A glycine lies exposed on a helix of the ribonuclease VapC, and because it has no side chain, a partner can approach the backbone itself. Around it are an alanine, several leucines and a rim of acidic residues. This is the site addressed here by an 80-residue minibinder.

Target sequence: MIAVDTSALMAIVLDEPEASACMAALETEDDLLISAGTVAELLIVAARRGVAEEVSALVDGLGFEIAPLTEGTARRIAEAYAQWGKGIHAAALNFGNCFAYELAKDRDCRLLYVGEDFSKTDIESAL

Starting binder: LDEEFREILKRLGVSMLNNGVSEEEAIRKLRLIDLILRKYFDNVRRVSEEEVVFYDREEEAWYRIYIEDNKLYLEKIEEQ

In silico complex, binder last:
Amino acid sequence: MIAVDTSALMAIVLDEPEASACMAALETEDDLLISAGTVAELLIVAARRGVAEEVSALVDGLGFEIAPLTEGTARRIAEAYAQWGKGIHAAALNFGNCFAYELAKDRDCRLLYVGEDFSKTDIESAL
Amino acid sequence: LDEEFREILKRLGVSMLNNGVSEEEAIRKLRLIDLILRKYFDNVRRVSEEEVVFYDREEEAWYRIYIEDNKLYLEKIEEQ
Repeated sequence: MIAVDTSALMAIVLDEPEASACMAALETEDDLLISAGTVAELLIVAARRGVAEEVSALVDGLGFEIAPLTEGTARRIAEAYAQWGKGIHAAALNFGNCFAYELAKDRDCRLLYVGEDFSKTDIESAL
Repeated sequence: LDEEFREILKRLGVSMLNNGVSEEEAIRKLRLIDLILRKYFDNVRRVSEEEVVFYDREEEAWYRIYIEDNKLYLEKIEEQ
């Protein structure tokens, strides 16, 4: 079981250097989780990059469990930002990062991401 | 091959209407199809940059998805 950040799916669709490792992680894991907030961010980014159809089909085709945004998740996301957020901690999480972070913490699982955005947090990488 | 899976393939450009795309886009779409197939089927093989084959256990049949003239096609493979 792993949670997935926007950066991993964009790396796959855009064939970035980490694409093969991200694809292997998705293939290996039976349960794939994504926050509804991450899906929203992902679809917005994909549209700006001209790959919205590809990304939407990938999310549907891989069979993600999409975690809803509730009052509880909203409060935990705010707590994540208060702990790790830009201007507060060296990890410098932004708003979008906090959706993926909260899900990984709530489900006690690793996070699949690309880049350095989560590297100074307590989240274990799925790569 | 069930209808929900066929619909996912259609969204990625594998359809009877055969809407053409660029060569780069067709190859990108086939790479995504390969990943999705591996979640559903055990016997998935990338034959080339332009072709993937897989086995449907329920039908006991092989299928191929391939690029021809920058279009993506789905074809059931007949045994000899």

The binder's first helix sets Ile8 against that glycine, target Gly61, and pairs Arg11 with target Asp60. Its second helix lays Leu32, Leu35 and Ile36 on the nonpolar surface. All structures and binding effects described here are computed, not measured. Each mutant is made from the best design so far, the incumbent, and compared with it.

## Mutant 1

After Arg11Thr + Arg31Trp + Lys39Met, the interface is predicted to be far less stable. The original residues hydrogen-bond to the target, and Arg11 also forms a salt bridge with target Asp60. The mutant cannot be placed reliably, so the loss of these polar links is only an inferred cause.

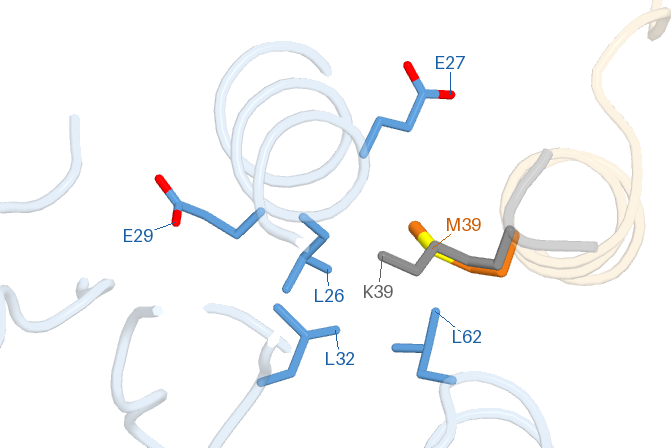
Lys39Met, with the old side chain gray, the new one orange, and target residues including Leu26, Glu29 and Leu62 blue. These views use one predicted model apiece and draw its polar contacts as dashes; a bond that most other predictions lack is treated as absent in the text.

## Mutant 2

With Glu25Lys + Arg38Phe + Lys39His, the binder is expected to hold the target more loosely. Reversing the charge of Glu25 should relieve repulsion from target Glu54, but the other changes remove long basic side chains beside target Glu27 and Glu29. That cost may dominate, although no dependable structure confirms it.

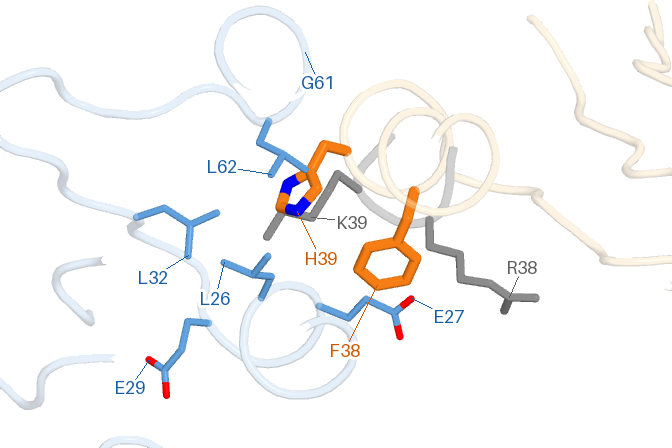
Lys39His and Arg38Phe near target Leu26, Glu27 and Glu29.

## Mutant 3

Versus the incumbent, Arg11Lys + Arg28Leu + Leu32Phe is predicted to be much the weaker binder. Its placement is uncertain. Leucine cannot reproduce the salt bridge from Arg28 to target Glu54, and phenylalanine may fit poorly where binder Leu32 meets target Val13.

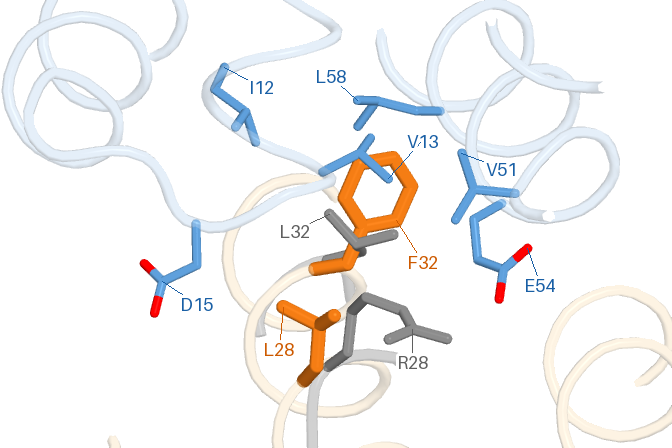
Leu32Phe and Arg28Leu, laid onto the earlier pose, near target Val13 and Glu54.

## Mutant 4

Benchmarked against the incumbent, Arg31Glu + Leu32Ser + Leu35Val ranks far lower for predicted binding. No clear binding mode emerges. The smaller side chains probably cover less of target Val13, Met23 and Leu62, while the glutamate would bring negative charge toward target Asp15.

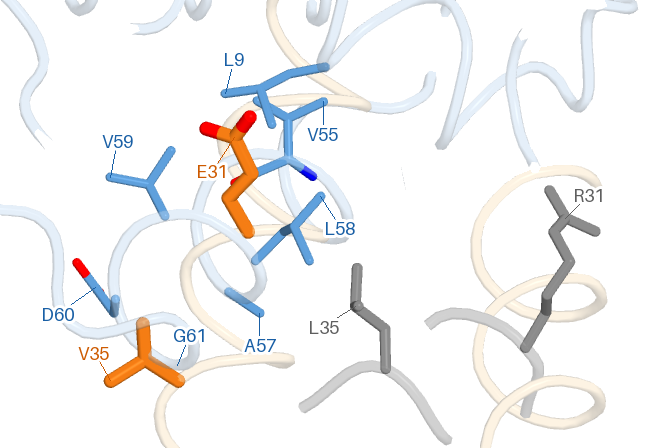
Leu35Val and Arg31Glu, laid onto the earlier pose, with target Ala57, Leu58 and Gly61.

## Mutant 5

The modelled interface after Leu35Phe + Ile36Ser + Arg38His is far less stable. In the incumbent, Leu35 rests on target Met23 and Leu62, and Ile36 on target Leu58 and Gly61. A rigid ring beside a small polar serine may spoil this nonpolar fit, though the new geometry is unresolved.

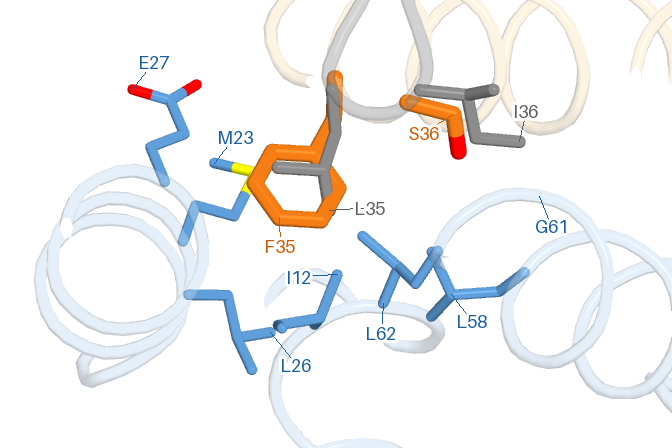
Leu35Phe and Ile36Ser with target Met23, Leu58, Gly61 and Leu62.

## Mutant 6

Carrying Glu25Arg + Arg31Lys + Leu35Gln, the design is predicted to bind far more loosely. Glutamine would put an amide against target Met23 and Leu62, and burying a polar group without a partner is costly. With no trustworthy complex to inspect, this remains a conjecture.

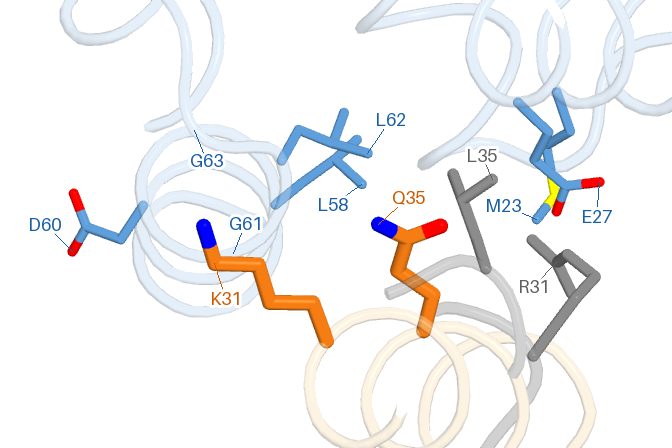
Leu35Gln and Arg31Lys with target Met23, Glu27 and Leu62.

## Mutant 7

Relative to the incumbent, Arg11Leu + Leu12Tyr + Ile36Met is expected to be the weaker binder. Leu11 gives up the arginine's bonds to target Ser56 and Asp60. Tyr12 gains a hydrogen bond to the backbone of target Glu54, but Met36 no longer reaches target Leu58, and binder Ile8 and Leu32 lose their packing. The new bond apparently cannot repay these losses.

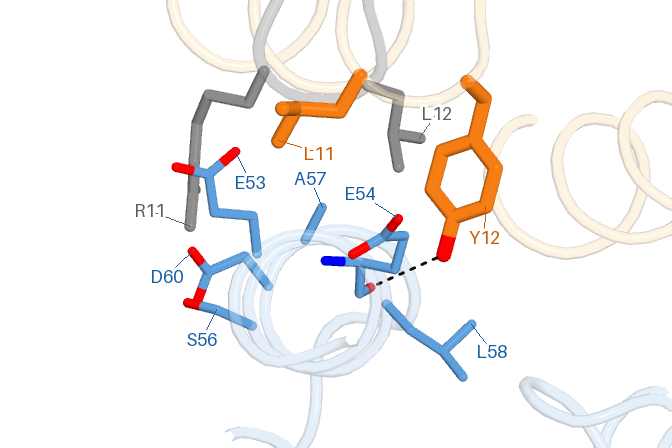
Arg11Leu and Leu12Tyr with target Glu54, Ser56, Ala57 and Asp60.

## Mutant 8

Set against the incumbent, Ile8Thr + Leu35Phe + Arg38Asn ranks far lower in computed binding. The replaced residues touch target Gly61, Met23 and Glu27, respectively, so both contact helices are altered together. The mutant has no well-defined position from which to judge the individual changes.

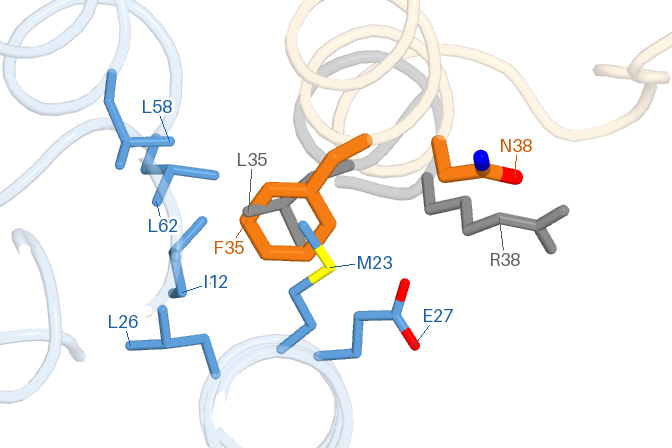
Leu35Phe and Arg38Asn with target Met23, Glu27 and Leu62.

## Mutant 9

After Arg28Met + Arg31Tyr + Ile36Tyr, the interface is expected to be much less stable. Positive charges disappear beside target Glu54 and Asp15, and tyrosine may suit the close approach to target Gly61 less well than isoleucine. The modelled complex is too uncertain to check either idea.

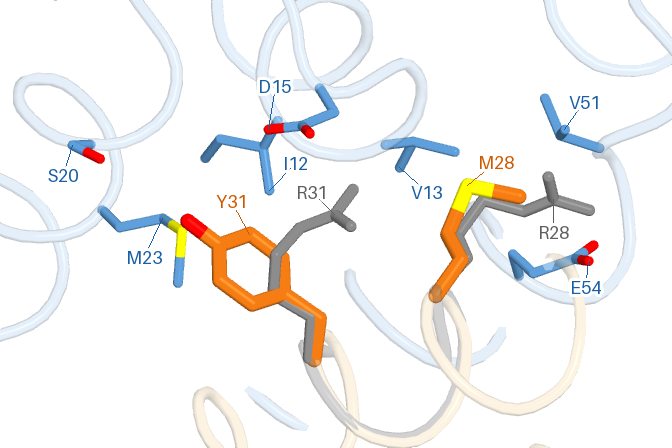
Arg31Tyr and Arg28Met, laid onto the earlier pose, near target Ile12, Asp15 and Glu54.

## Mutant 10

With Arg28Leu + Leu32Val + Lys39Gly, predicted binding is far looser. No convincing arrangement is found, but leucine cannot pair with target Glu54, and glycine has no side chain to reach the backbone of target Leu26 and Glu29. The starting design remains the incumbent.

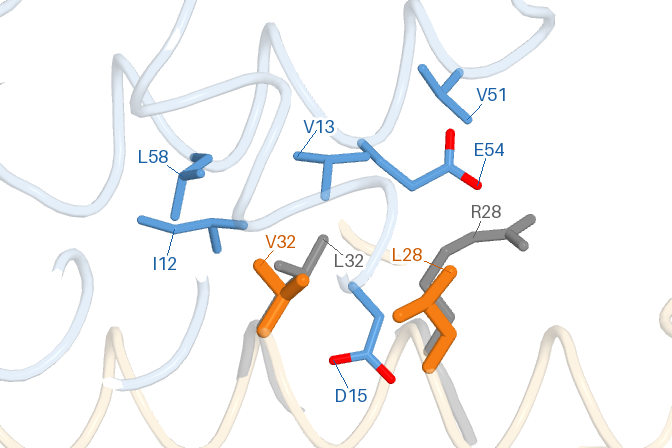
Leu32Val and Arg28Leu, laid onto the earlier pose, near target Val13, Glu54 and Leu58.

## Mutant 11

Versus the incumbent, Asp2Ser + Lys39Arg + Tyr40Asn is predicted to be the stronger binder. Lys39 hydrogen-bonds to the target backbone at Leu26 and Glu29, whereas Arg39 reaches it at Glu29, Asp30 and Leu62 and also lies against target Leu32. Arginine's broad guanidinium group can donate hydrogen bonds in several directions, which suits a cluster of backbone carbonyls.

Asn40 keeps the bond to target Gly61 with a smaller side chain, and Ser2 makes no lasting contact. Elsewhere, binder Ile8 shifts toward target Ala57 and Asp60, binder Leu35 gains target Leu26, and binder Arg31 loses its bond to target Ile12. No change is tested alone, and all three pass into the new incumbent.

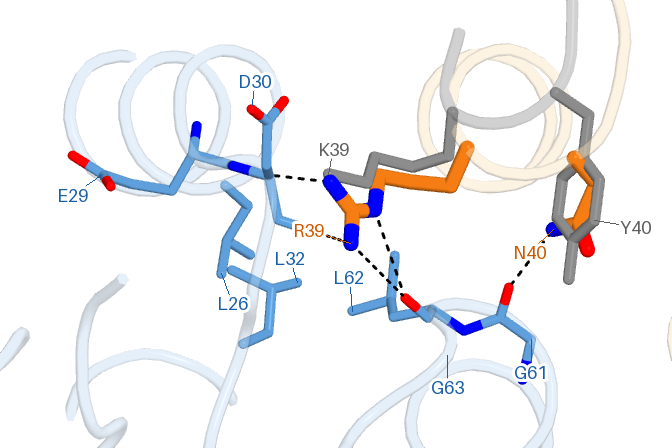
Lys39Arg and Tyr40Asn with target Glu29, Asp30, Gly61 and Leu62.

## Mutant 12

Benchmarked against the new incumbent, Leu12Phe + Asp34Ala + Asn40Arg ranks lower for predicted binding. Phe12 adds contact with target Leu58, Arg40 adds a bond to the backbone of target Asp60, and position 34 stays off the interface. Binder Ile8 shifts and binder Lys29 loses a salt bridge to target Glu54, but the contacts do not clearly explain the decline.

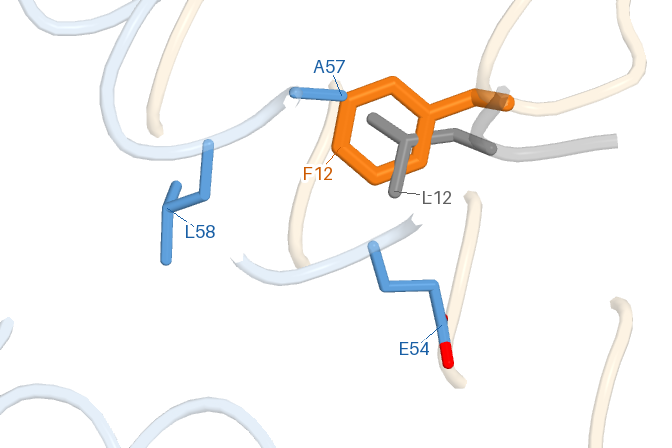
Leu12Phe with target Glu54, Ala57 and Leu58.

## Mutant 13

The interface after Ile8Lys + Arg11Glu + Leu35Phe is computed to be less stable. Phe35 extends to target Leu58, but Lys8 leaves target Ala57, and Glu11 loses the bonds to target Ser56 and Asp60. An acid facing this acidic helix plausibly costs more than the added packing returns.

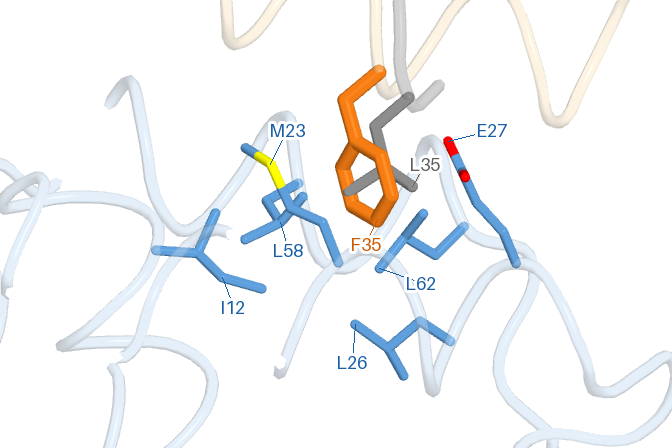
Leu35Phe with target Met23, Leu26, Leu58 and Leu62.

## Mutant 14

With Phe5Met + Leu17Asn + Ile65Val, the binder is predicted to hold the target more tightly. These positions lie in the first helix, a loop and a strand, and none touches the target consistently before or after. A salt bridge appears between binder Arg38 and target Glu27, perhaps through a small adjustment of the fold, though the connection is unexplained. All three changes join the incumbent.

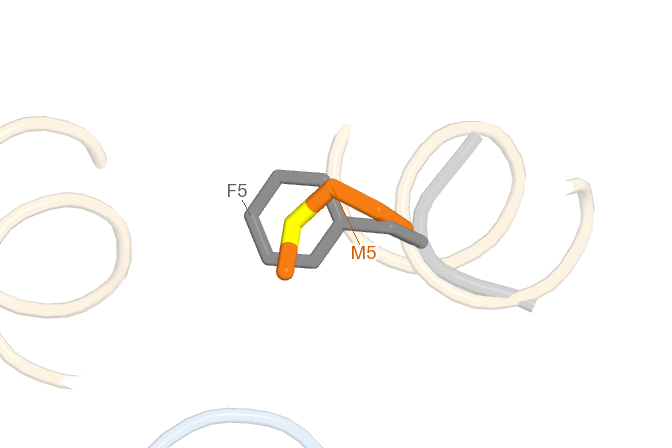
Phe5Met, with no target residue close enough to draw.

## Mutant 15

Compared with this incumbent, Ala26Ser + Lys29Ile + Arg57Glu is expected to be the weaker binder. Only a glancing contact between Lys29 and target Glu54 disappears, which explains little. The binder also becomes more negative, a possible handicap at an acidic site.

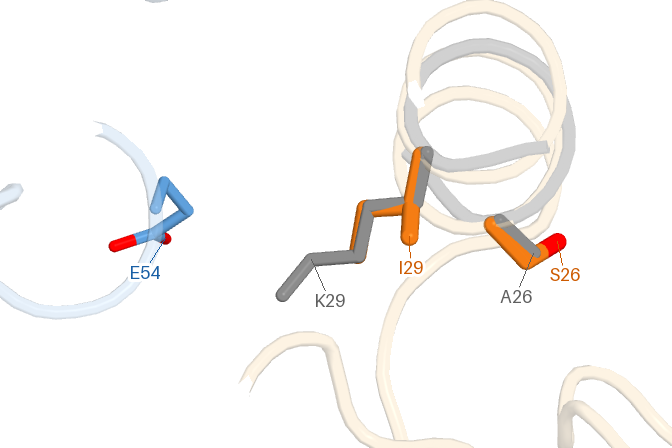
Lys29Ile and Ala26Ser with target Glu54.

## Mutant 16

Against the incumbent, Asp34Asn + Glu59Asp + Leu72Ile ranks about equally for predicted binding. These conservative changes make no lasting target contact, and binder Arg39 loses a backbone bond to target Leu26, present in the incumbent, at no evident cost. The changes are not kept.

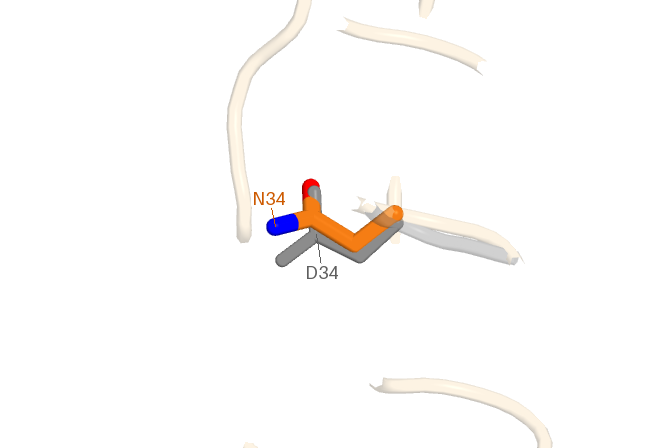
Asp34Asn, with no target residue near enough to show.

## Mutant 17

After Lys10Met + Gly13Ile + Ser15Val, the modelled interface is less stable. None of the original residues engages the target steadily. Val15 now touches target Glu53, but binder Arg28 loses its bonds to target Val13 and Glu54. Replacing a flexible loop glycine may alter how the helices sit.

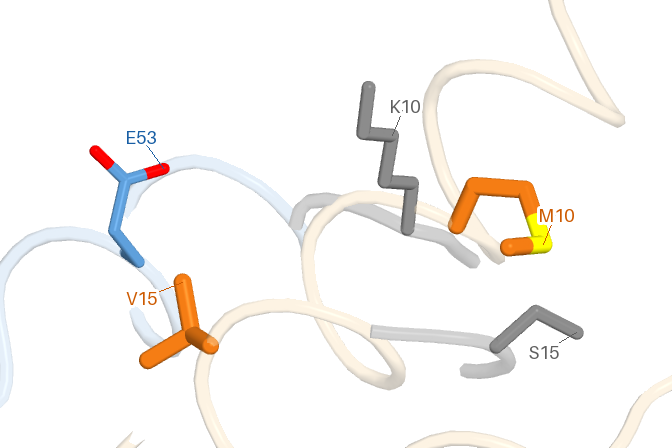
Ser15Val and Lys10Met with target Glu53, the old binder laid onto the new pose.

## Mutant 18

Carrying Ile8Leu + Arg11Val + Arg31Val, the design is expected to bind far more loosely. Leu8 loses target Gly61, and Val11 still touches target Glu53 but cannot bond to Ser56 or Asp60. Val31 settles against target Met23, yet the bridge from binder Arg28 to target Glu54 disappears. Nonpolar contact seems a poor substitute for these charge pairs.

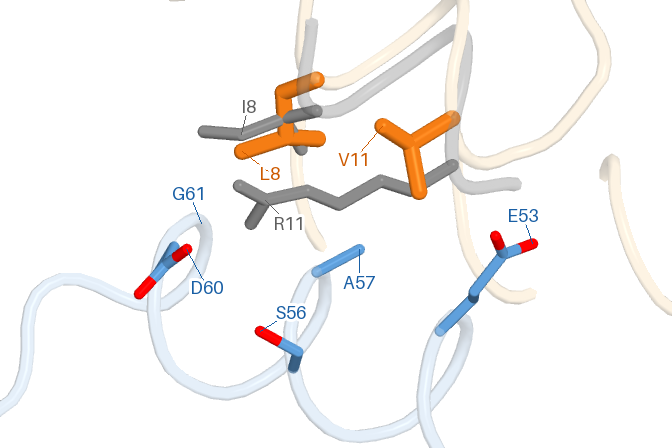
Arg11Val and Ile8Leu with target Glu53, Ser56, Asp60 and Gly61.

## Mutant 19

Versus the incumbent, Arg11Lys + Leu12Arg + Arg31Lys is predicted to be much the weaker binder. Lys11 retains the charge but none of the arginine's contacts, and Lys31 remains marginal. Arg12 only grazes the target, whereas leucine rests on its Glu54 and Ala57, and binder Arg28 loses its bonds. Added positive charge apparently cannot make up for a poorer fit.

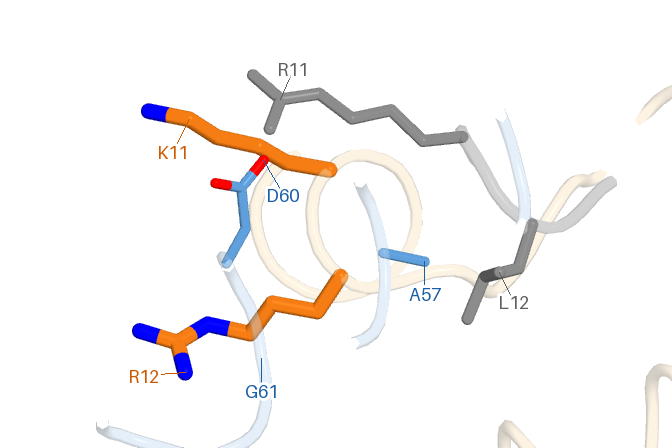
Leu12Arg and Arg11Lys with target Ala57, Asp60 and Gly61, the old binder laid onto the new pose.

## The resulting design

The best design is mutant 14, which carries Asp2Ser + Phe5Met + Leu17Asn + Lys39Arg + Tyr40Asn + Ile65Val and ranks far above the start for predicted binding.

Final sequence: LSEEMREILKRLGVSMNNNGVSEEEAIRKLRLIDLILRRNFDNVRRVSEEEVVFYDREEEAWYRVYIEDNKLYLEKIEEQ

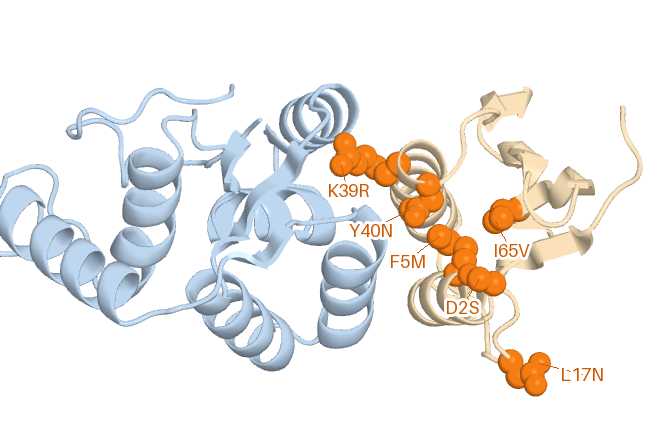
The final complex, with the target pale blue, the binder pale orange and side chains that differ from the start as orange spheres.

The predictions favor an aliphatic centre. Binder Ile8, Leu12 and Ile36 cover the target helix around Ala57 and Gly61, while binder Leu35 covers target Met23, Leu26 and Leu62. At the rim they favor arginines, with binder Arg11, Arg28 and Arg38 paired with target Asp60, Glu54 and Glu27, respectively. Binder Arg39 and Asn40 supply hydrogen bonds to the target backbone.

They disfavor mutants that put aromatic or polar side chains in that centre, strip positive charge from the rim, or replace Arg11, even with lysine. Binder Arg31 and Leu32 are also worth keeping, since every mutant that alters them fares far worse, although neither is prominent in the final interface. Because the changes always come in groups, these preferences are inferences, but together they point to closely fitting aliphatic side chains bordered by arginines that reach the target's acids and backbone carbonyls.